Target, a bacterial nucleotidyltransferase domain-containing protein: MTMSMSMAVATDIEDKVRRFLRLASGKIRIVQAYLFGSSAKGTRHEWSDIDIAIVSPDFSGDPFEDSKLFFPFILQVDRAIEVHPFRPEAFTEANPFVKEILASGVPVEVVSLE

Starting antibody Fv: VH: QVHLVQSGAEVKEPGSSVTVSCKASGGTSSYQGFSWVRQAPGQGLEWMGGIVPFLETATSAQRFQGRVTFTADESTTTVYMDLSSLRSDDTAVYYCARSEGGRPSSKGPRTYFSLASWGQGTLVTVSS VL: EIVMTQSPATLSLSSGERATLSCRASRSIGTGLAWYQQKPGQAPRLLIYDASNRATGFSARFAGSGSGTEFTLTISSLQSEDSAIYYCQQTYDSSSRTFGQGTKVEIK

Predicted starting complex, target first:
């Protein structure tokens, strides 16, 4: 029972991440993506956020405007998804938040669809 | 350390198809993509396209569109390249390669599109 | 698509000399550029990623530089084992990761 429940939860989160990233990849060029937070650390709960960092040279650099691009996708897939947008020059270990993402996050490769 | 082992050499007739497999083993868990790169005898490297198995997304270079298909079997950690309507100028060594995440520098993130691990290559010969 | 052009086609130098290899992109690719080394009968090996980061297993004699459209690979003191073909690849446009045509480095 315990093993079955862990597999089901992990599969559900992965499906949501997959669906979201496919939508996001059609919107902007993604050069890096990371799954982090409780979903990446294995401390998952039904109410846990699904934290996704997205790095793109196409972001404006205004976090509010950049996050707004994903609201329709978050609503379509799962409201628990929390997107953290970064321009490439901002995604460095000099930023403590980025350092935490790199220490515990799981990288996910995203390529534009044809 | 990811290790990529490809299927063996093949000899094909013009007009037929070939499937090359690439099995990944070892290394840390990641959701990285695979590329296929070919090299005709005495020629340079040619990127054919690739697949990200986790996202179920595939991309092919324009010159191969309509002839190449990339698939993956996550249960066996194997990716496949299927090339159809073979011609003599498709004679080449076909490599699979995988991107690998790494540590970013103080100057920015590492791209995941550079090919960190390579299979041993598969010679496909298309006879005339 | 982004065209990658390498020069020279062949570079023949003596052991100990400095080799300088050039790679030009048809449009700006930022630092999205990789270099690969390929010896006869072997698969390519990733040498440089993101224009200037050296891959594990390569001597500090190898250095990459550049951004935008102009990139350079330098081998500071050429050794006999450095005889190979070197390819650049743009990694900026993930949907079309084109290679340059290669530069062959020979030891006299």
């Amino acid at each position: 029972m315990t093993m079955s429940m862990s597999m089901a939860v992990a599969t559900d989160i992965e499906d949501k991440v997959r669906r979201f990233l496919r939508l996001a990849s059609g919107k902007i060029r993604i050069v890096q993506a990371y799954l982090f937070g409780s979903s990446a650390k294995g401390t998952r709960h039904e109410w846990s956020d699904i934290d996704i960092a997205i790095v793109s040279p196409d972001f404006s650099g205004d976090p509010f405007e950049d996050s707004k691009l994903f609201f329709p996708f978050i609503l379509q897939v799962d409201r628990a998804i929390e997107v953290h947008p970064f321009r490439p020059e901002a995604f460095t270990e000099a930023n403590p938040f980025v350092k935490e993402i790199l220490a515990s996050g799981v990288p996910v490769e995203v390529v534009s669809l044809e | 350390q990811v290790h990529l082992v490809q299927s063996g050499a093949e000899v094909k007739e013009p007009g037929s198809s070939v499937t090359v497999s690439c099995k990944a083993s070892g290394g840390t868990s990641s959701y990285q993509g695979f590329s296929w790169v070919r090299q005709a005898p005495g020629q340079g490297l040619e990127w054919m396209g690739g697949i990200v198995p986790f996202l179920e997304t595939a991309t092919s270079a324009q010159r191969f569109q309509g002839r190449v298909t990339f698939t993956a079997d996550e249960s066996t950690t194997t990716v496949y390249m299927d090339l159809s309507s073979l011609r003599s100028d498709d004679t080449a060594v076909y490599y699979c390669a995988r991107s690998e995440g790494g540590r970013p520098s103080s100057k920015g993130p590492r791209t995941y599109f550079s090919l960190a691990s390579w299979g041993q290559g598969t010679l496909v010969t298309v006879s005339s | 698509e982004i065209v990658m052009t390498q020069s020279p086609a062949t570079l023949s130098l003596s052991s100990g000399e400095r080799a300088t290899l050039s790679c030009r992109a048809s449009r700006s690719i930022g630092t999205g550029l990789a270099w690969y080394q390929q010896k006869p009968g072997q698969a390519p090996r990733l040498l440089i990623y993101d224009a200037s980061n050296r891959a594990t297993g390569f001597s500090a004699r190898f250095a990459g530089s550049g951004s935008g459209t102009e990139f350079t690979l330098t081998i500071s003191s050429l050794q006999s084992e450095d005889s190979a073909i070197y390819y650049c690849q743009q990694t900026y446009d993930s949907s079309s990761r084109t290679f340059g045509q290669g530069t062959k480095v020979e030891i006299k």

Antibody residues are marked HC (heavy chain) or LC (light chain) and numbered sequentially along each chain. Unmarked residues belong to the target.

At the starting site, CDR-H2 residues HC F54 and L55 lay against the target helix spanning E14 to R22. Nearby, the loop residue E109 formed hydrogen bonds with HC Y31, G33 and S99 and a salt bridge with LC R97. All structures and effects on binding described here were computed, not measured.

## Step 1: HC P109G

In the presence of HC P109G, predicted binding was enhanced. The CDR-H3 proline had only grazed Q32 and P88. Glycine, which is more flexible and has a backbone NH, formed a main-chain hydrogen bond with P88. The pose shifted, adding bonds to T92 and L102 while LC Y92 lost its bond to R29. Freeing the backbone probably helped the loop settle, and this design became the baseline.

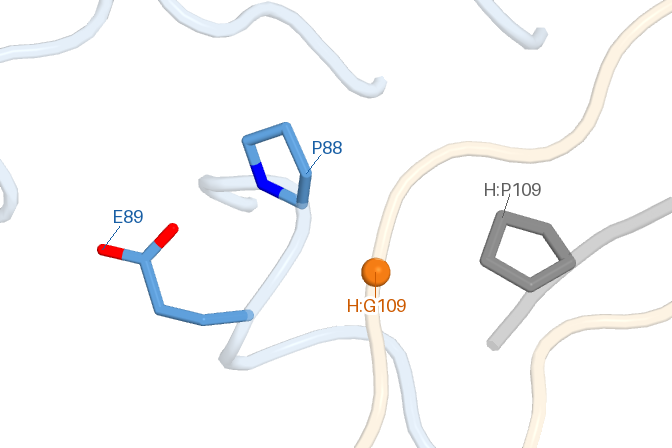
HC P109G near P88 and E89, with the old binder laid onto the new pose (old side chain gray, new orange, target blue). These views use one predicted model apiece and draw its polar contacts as dashes; only those that persist from model to model count as bonds in the text.

## Step 2: HC V52H, F54W, R110L and T111Y

Introduced together, HC V52H, F54W, R110L and T111Y were a large setback for predicted binding. The histidine bonded to the E109 backbone, but the tryptophan lost phenylalanine's contact with V108 and its backbone bond to R18. The leucine left V31 and P88 for Q32, V55 and F91, and the tyrosine lost threonine's side-chain bond to Q32. The pose shifted, no single change could be blamed, and none was kept.

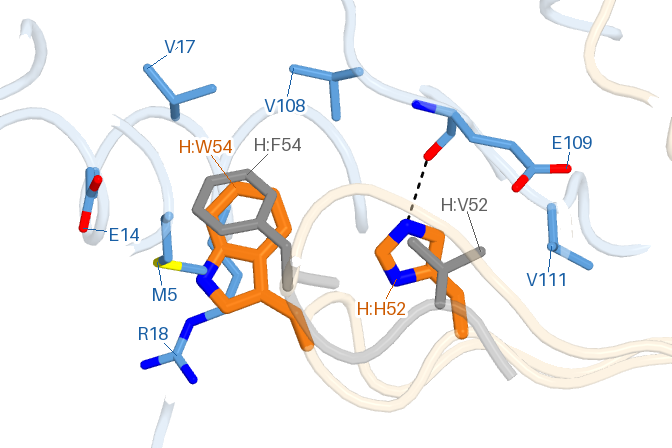
HC F54W and V52H with E14, V17, R18, E109 and V111.

## Step 3: HC L55M and R110I

Bearing HC L55M and R110I, the antibody was predicted to bind more strongly. The flexible methionine kept leucine's contacts with R18, L21 and V110 and also nestled against R22 and V108. Isoleucine retained arginine's contacts with V31 and P88 and added P57, plausibly suiting this nonpolar patch. HC E56 also gained a salt bridge with R18. Both changes entered the baseline, their separate contributions unknown.

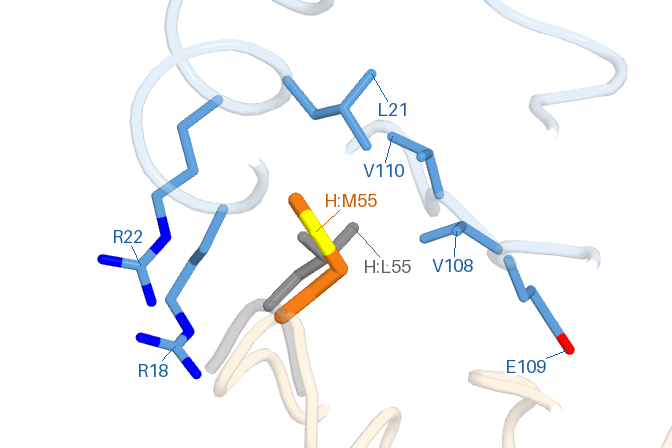
HC L55M among R18, L21, R22, V108 and V110.

## Step 4: HC Y31F and F113Y

With HC Y31F and F113Y present, modelled binding appeared essentially unaffected. Removing the hydroxyl at HC 31 cost the contacts with E14 and a backbone bond to P107, although the ring stayed on V106 and V108. The new HC Y113 hydrogen-bonded to Q32. Loss and gain may have cancelled, and the baseline stood.

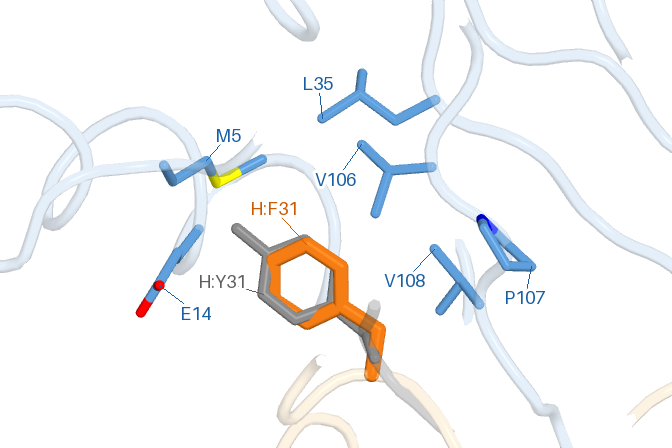
HC Y31F beside E14, V106, P107 and V108.

## Step 5: HC S30N, Y31R and F54W with LC S94R

The combination of HC S30N, Y31R and F54W with LC S94R was a severe setback for computed binding. HC N30 lost serine's contact with P107. HC R31 formed a salt bridge with E14 but no longer covered V108, and HC W54 lost the packing against R18. LC R94 reached the V110 backbone as the pose shifted. The new polar contacts apparently could not replace the lost packing, and the set was dropped.

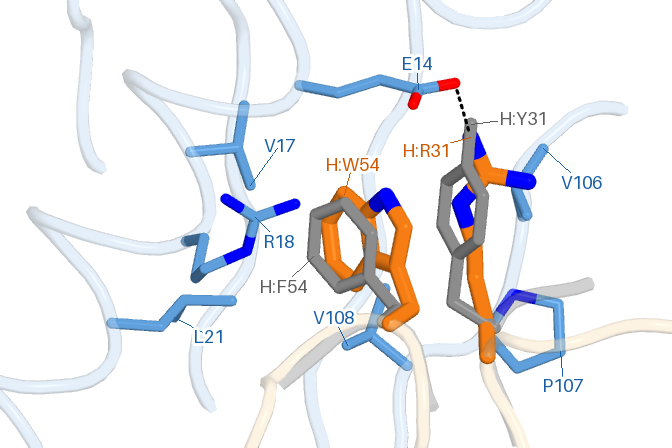
HC Y31R and F54W with E14, V17, R18, V106 and V108.

## Step 6: HC V52I

Carrying HC V52I, the antibody bound with about the same predicted strength. Valine had touched E109, and the larger isoleucine also reached V110 and V111. However, HC M55 lost contact with V108, perhaps offsetting the gain. The baseline kept valine.

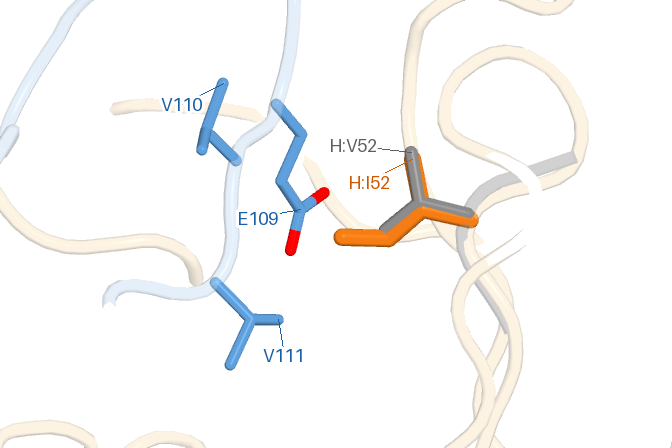
HC V52I against E109, V110 and V111.

## Step 7: HC V52N and LC R97N

In the presence of HC V52N and LC R97N, predicted binding was greatly diminished. HC N52 exchanged packing against E109 for a bond to its backbone. The short, neutral LC N97 lost arginine's salt bridge to E109 and found no lasting partner. Leaving that carboxylate without its countercharge was a plausible cause, though neither change was tested alone. Both were discarded.

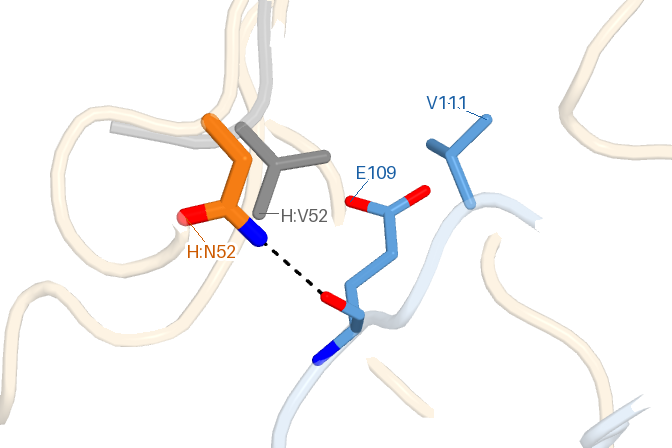
HC V52N near E109 and V111.

## Step 8: HC F54W and Y112T

Introduced into the baseline, HC F54W and Y112T were a major setback for modelled binding. In a shifted pose, the tryptophan left E14 and V17 for L21 and V110, while HC M55 lost its packing against L21 and R22. HC Y112 had only brushed Q32, and threonine made no stable contact. The larger ring may have disturbed the fit along the helix. The pair was not kept.

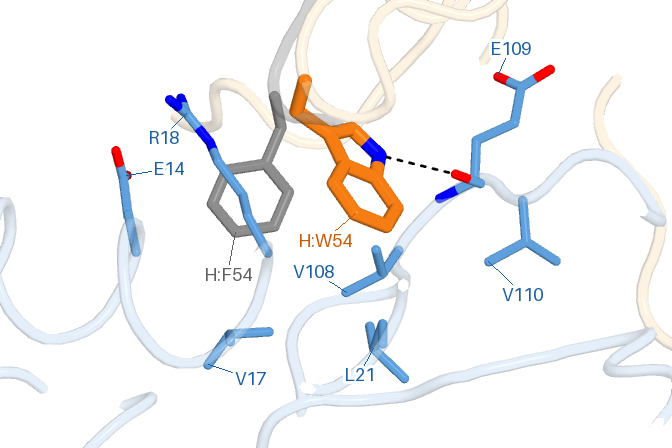
HC F54W with E14, V17, R18, L21 and V110.

## Step 9: HC S30D, F54I and F113L with LC S94R

Bearing HC S30D, F54I and F113L and LC S94R, the antibody was predicted to bind far less strongly. No reliable pose emerged, so new contacts could not explain the result. The changes removed aromatic rings that had rested on the helix and on E109, and may have brought a negative charge near E14. The baseline was retained.

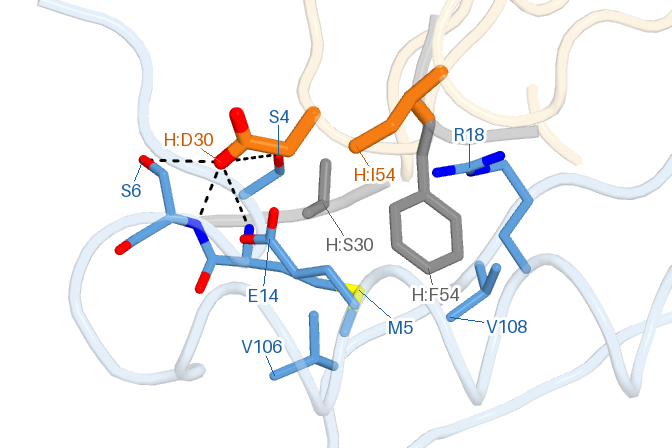
HC F54I and S30D with E14, R18, V106 and V108.

## Step 10: HC G33M

With HC G33M present, computed binding appeared little altered. Methionine preserved glycine's backbone bond to E109 and added contact with V111. Other packing was lost, between HC Y31 and E14 and between HC M55 and V110. The side chain seemed tolerated without net benefit, and glycine stayed.

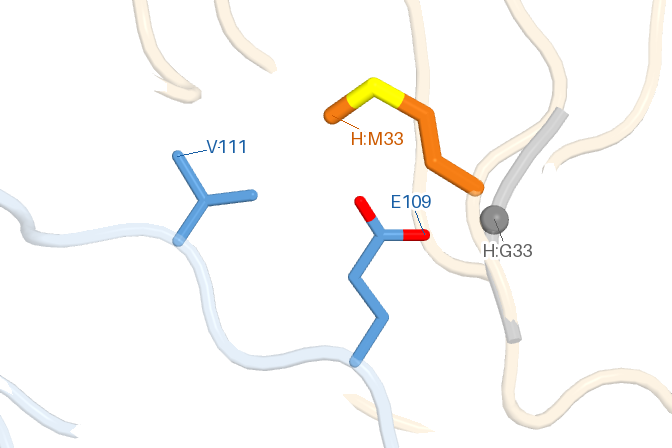
HC G33M beside E109 and V111.

## Step 11: HC S30R, Y31F, V52I and F113Y

Made together, HC S30R, Y31F, V52I and F113Y were an improvement for predicted binding. HC R30 traded serine's contact with P107 for a salt bridge with E14, the partner that HC F31 gave up. HC I52 reached V110, and HC Y113 bonded to Q32. The other three changes had been neutral in steps 4 and 6, suggesting that the arginine tipped the balance, at least in their company. All four joined the baseline.

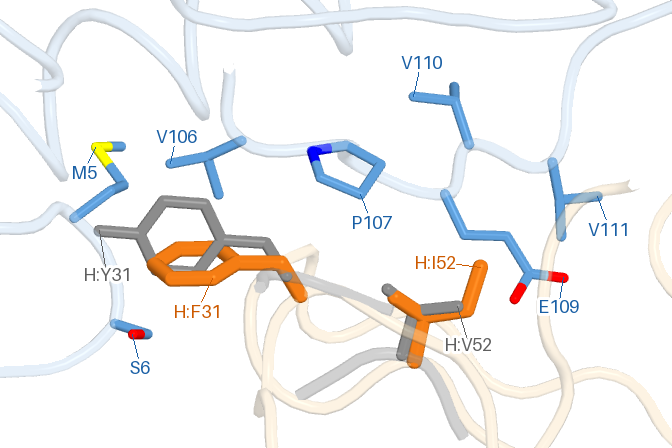
HC Y31F and V52I with V106, P107, E109 and V110.

## Step 12: HC G33P

Bearing HC G33P, the antibody was expected to bind much less strongly. Proline touched E109 but, lacking an amide hydrogen, could not donate glycine's backbone bond. HC S99 also lost its bond to E109. Since methionine had kept the backbone bond and been tolerated, the NH probably mattered more than small size. The change was rejected.

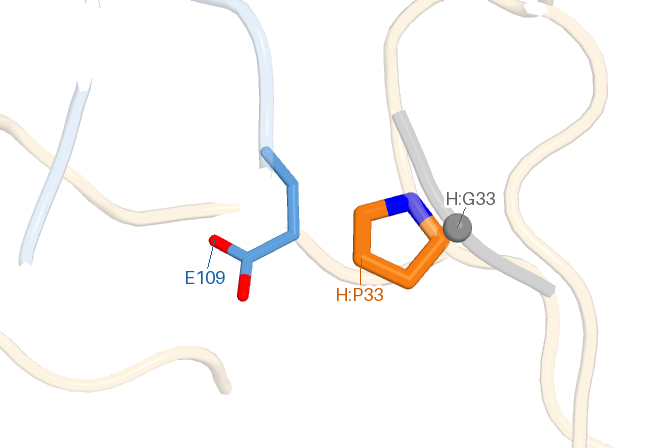
HC G33P next to E109.

## Step 13: HC G33Y and I110M

In the presence of HC G33Y and I110M, predicted binding fell sharply. The complex could not be modelled with confidence, leaving the cause open. A rigid ring at HC 33 might have crowded E109 where methionine could bend away, or HC M110 might have fitted V31, P57 and P88 less well than isoleucine. Neither was kept.

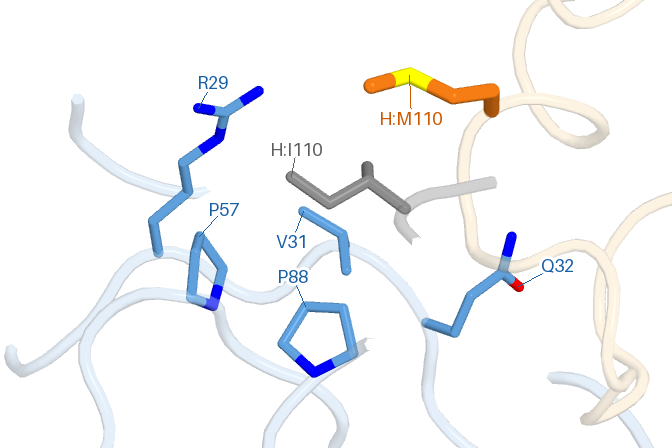
HC I110M near V31, P57 and P88, with the variant laid onto the earlier design's pose.

## Step 14: HC Y113H

Introduced alone, HC Y113H was a setback for predicted binding. Histidine gained a hydrogen bond to E109 but lost tyrosine's bond and packing with Q32. Elsewhere in CDR-H3, backbone bonds to T92 and P88 disappeared. Both phenylalanine and tyrosine had been compatible with those bonds, so a six-membered ring may have helped brace the loop. Tyrosine was retained.

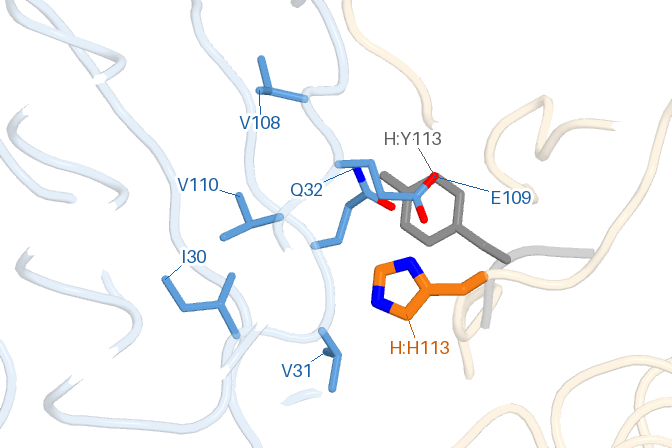
HC Y113H with V31, Q32 and E109.

## The resulting design

The best design came from step 11 and was predicted to bind far better than the start. It carried HC S30R, Y31F, V52I, L55M, P109G, R110I and F113Y.

Final sequence: VH: QVHLVQSGAEVKEPGSSVTVSCKASGGTSRFQGFSWVRQAPGQGLEWMGGIIPFMETATSAQRFQGRVTFTADESTTTVYMDLSSLRSDDTAVYYCARSEGGRPSSKGGITYYSLASWGQGTLVTVSS VL: EIVMTQSPATLSLSSGERATLSCRASRSIGTGLAWYQQKPGQAPRLLIYDASNRATGFSARFAGSGSGTEFTLTISSLQSEDSAIYYCQQTYDSSSRTFGQGTKVEIK

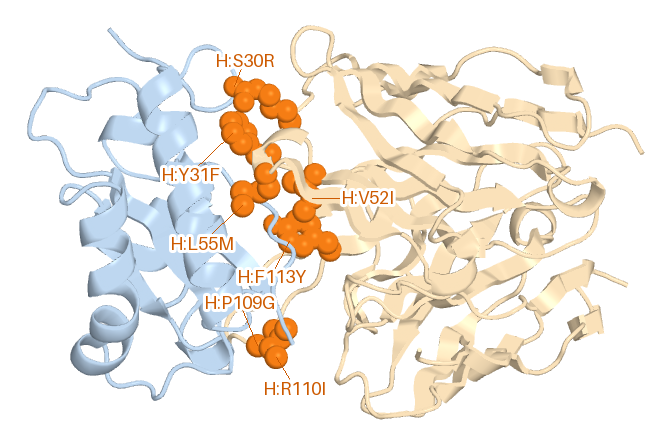
The final complex, with the target pale blue, the binder pale orange and side chains that differ from the start as orange spheres.

The predictions favored surrounding E109 with a backbone NH at HC 33, a hydrogen bond from HC S99 and the positive charge of LC R97. Along the helix, they favored phenylalanine at HC 54 and flexible, nonpolar methionine at HC 55, flanked by complementary charges: HC R30 for E14, and HC E56 for R18 and R22. An aromatic ring at HC 31 covered V106 and V108. In CDR-H3, the preferred design had glycine at HC 109, a branched nonpolar side chain at HC 110 and tyrosine at HC 113, facing Q32.

The predictions argued against proline at HC 33 and histidine at HC 113. Replacing HC F54 or LC R97, or placing tyrosine at HC 33, also looked best avoided, although that evidence came only from combined changes.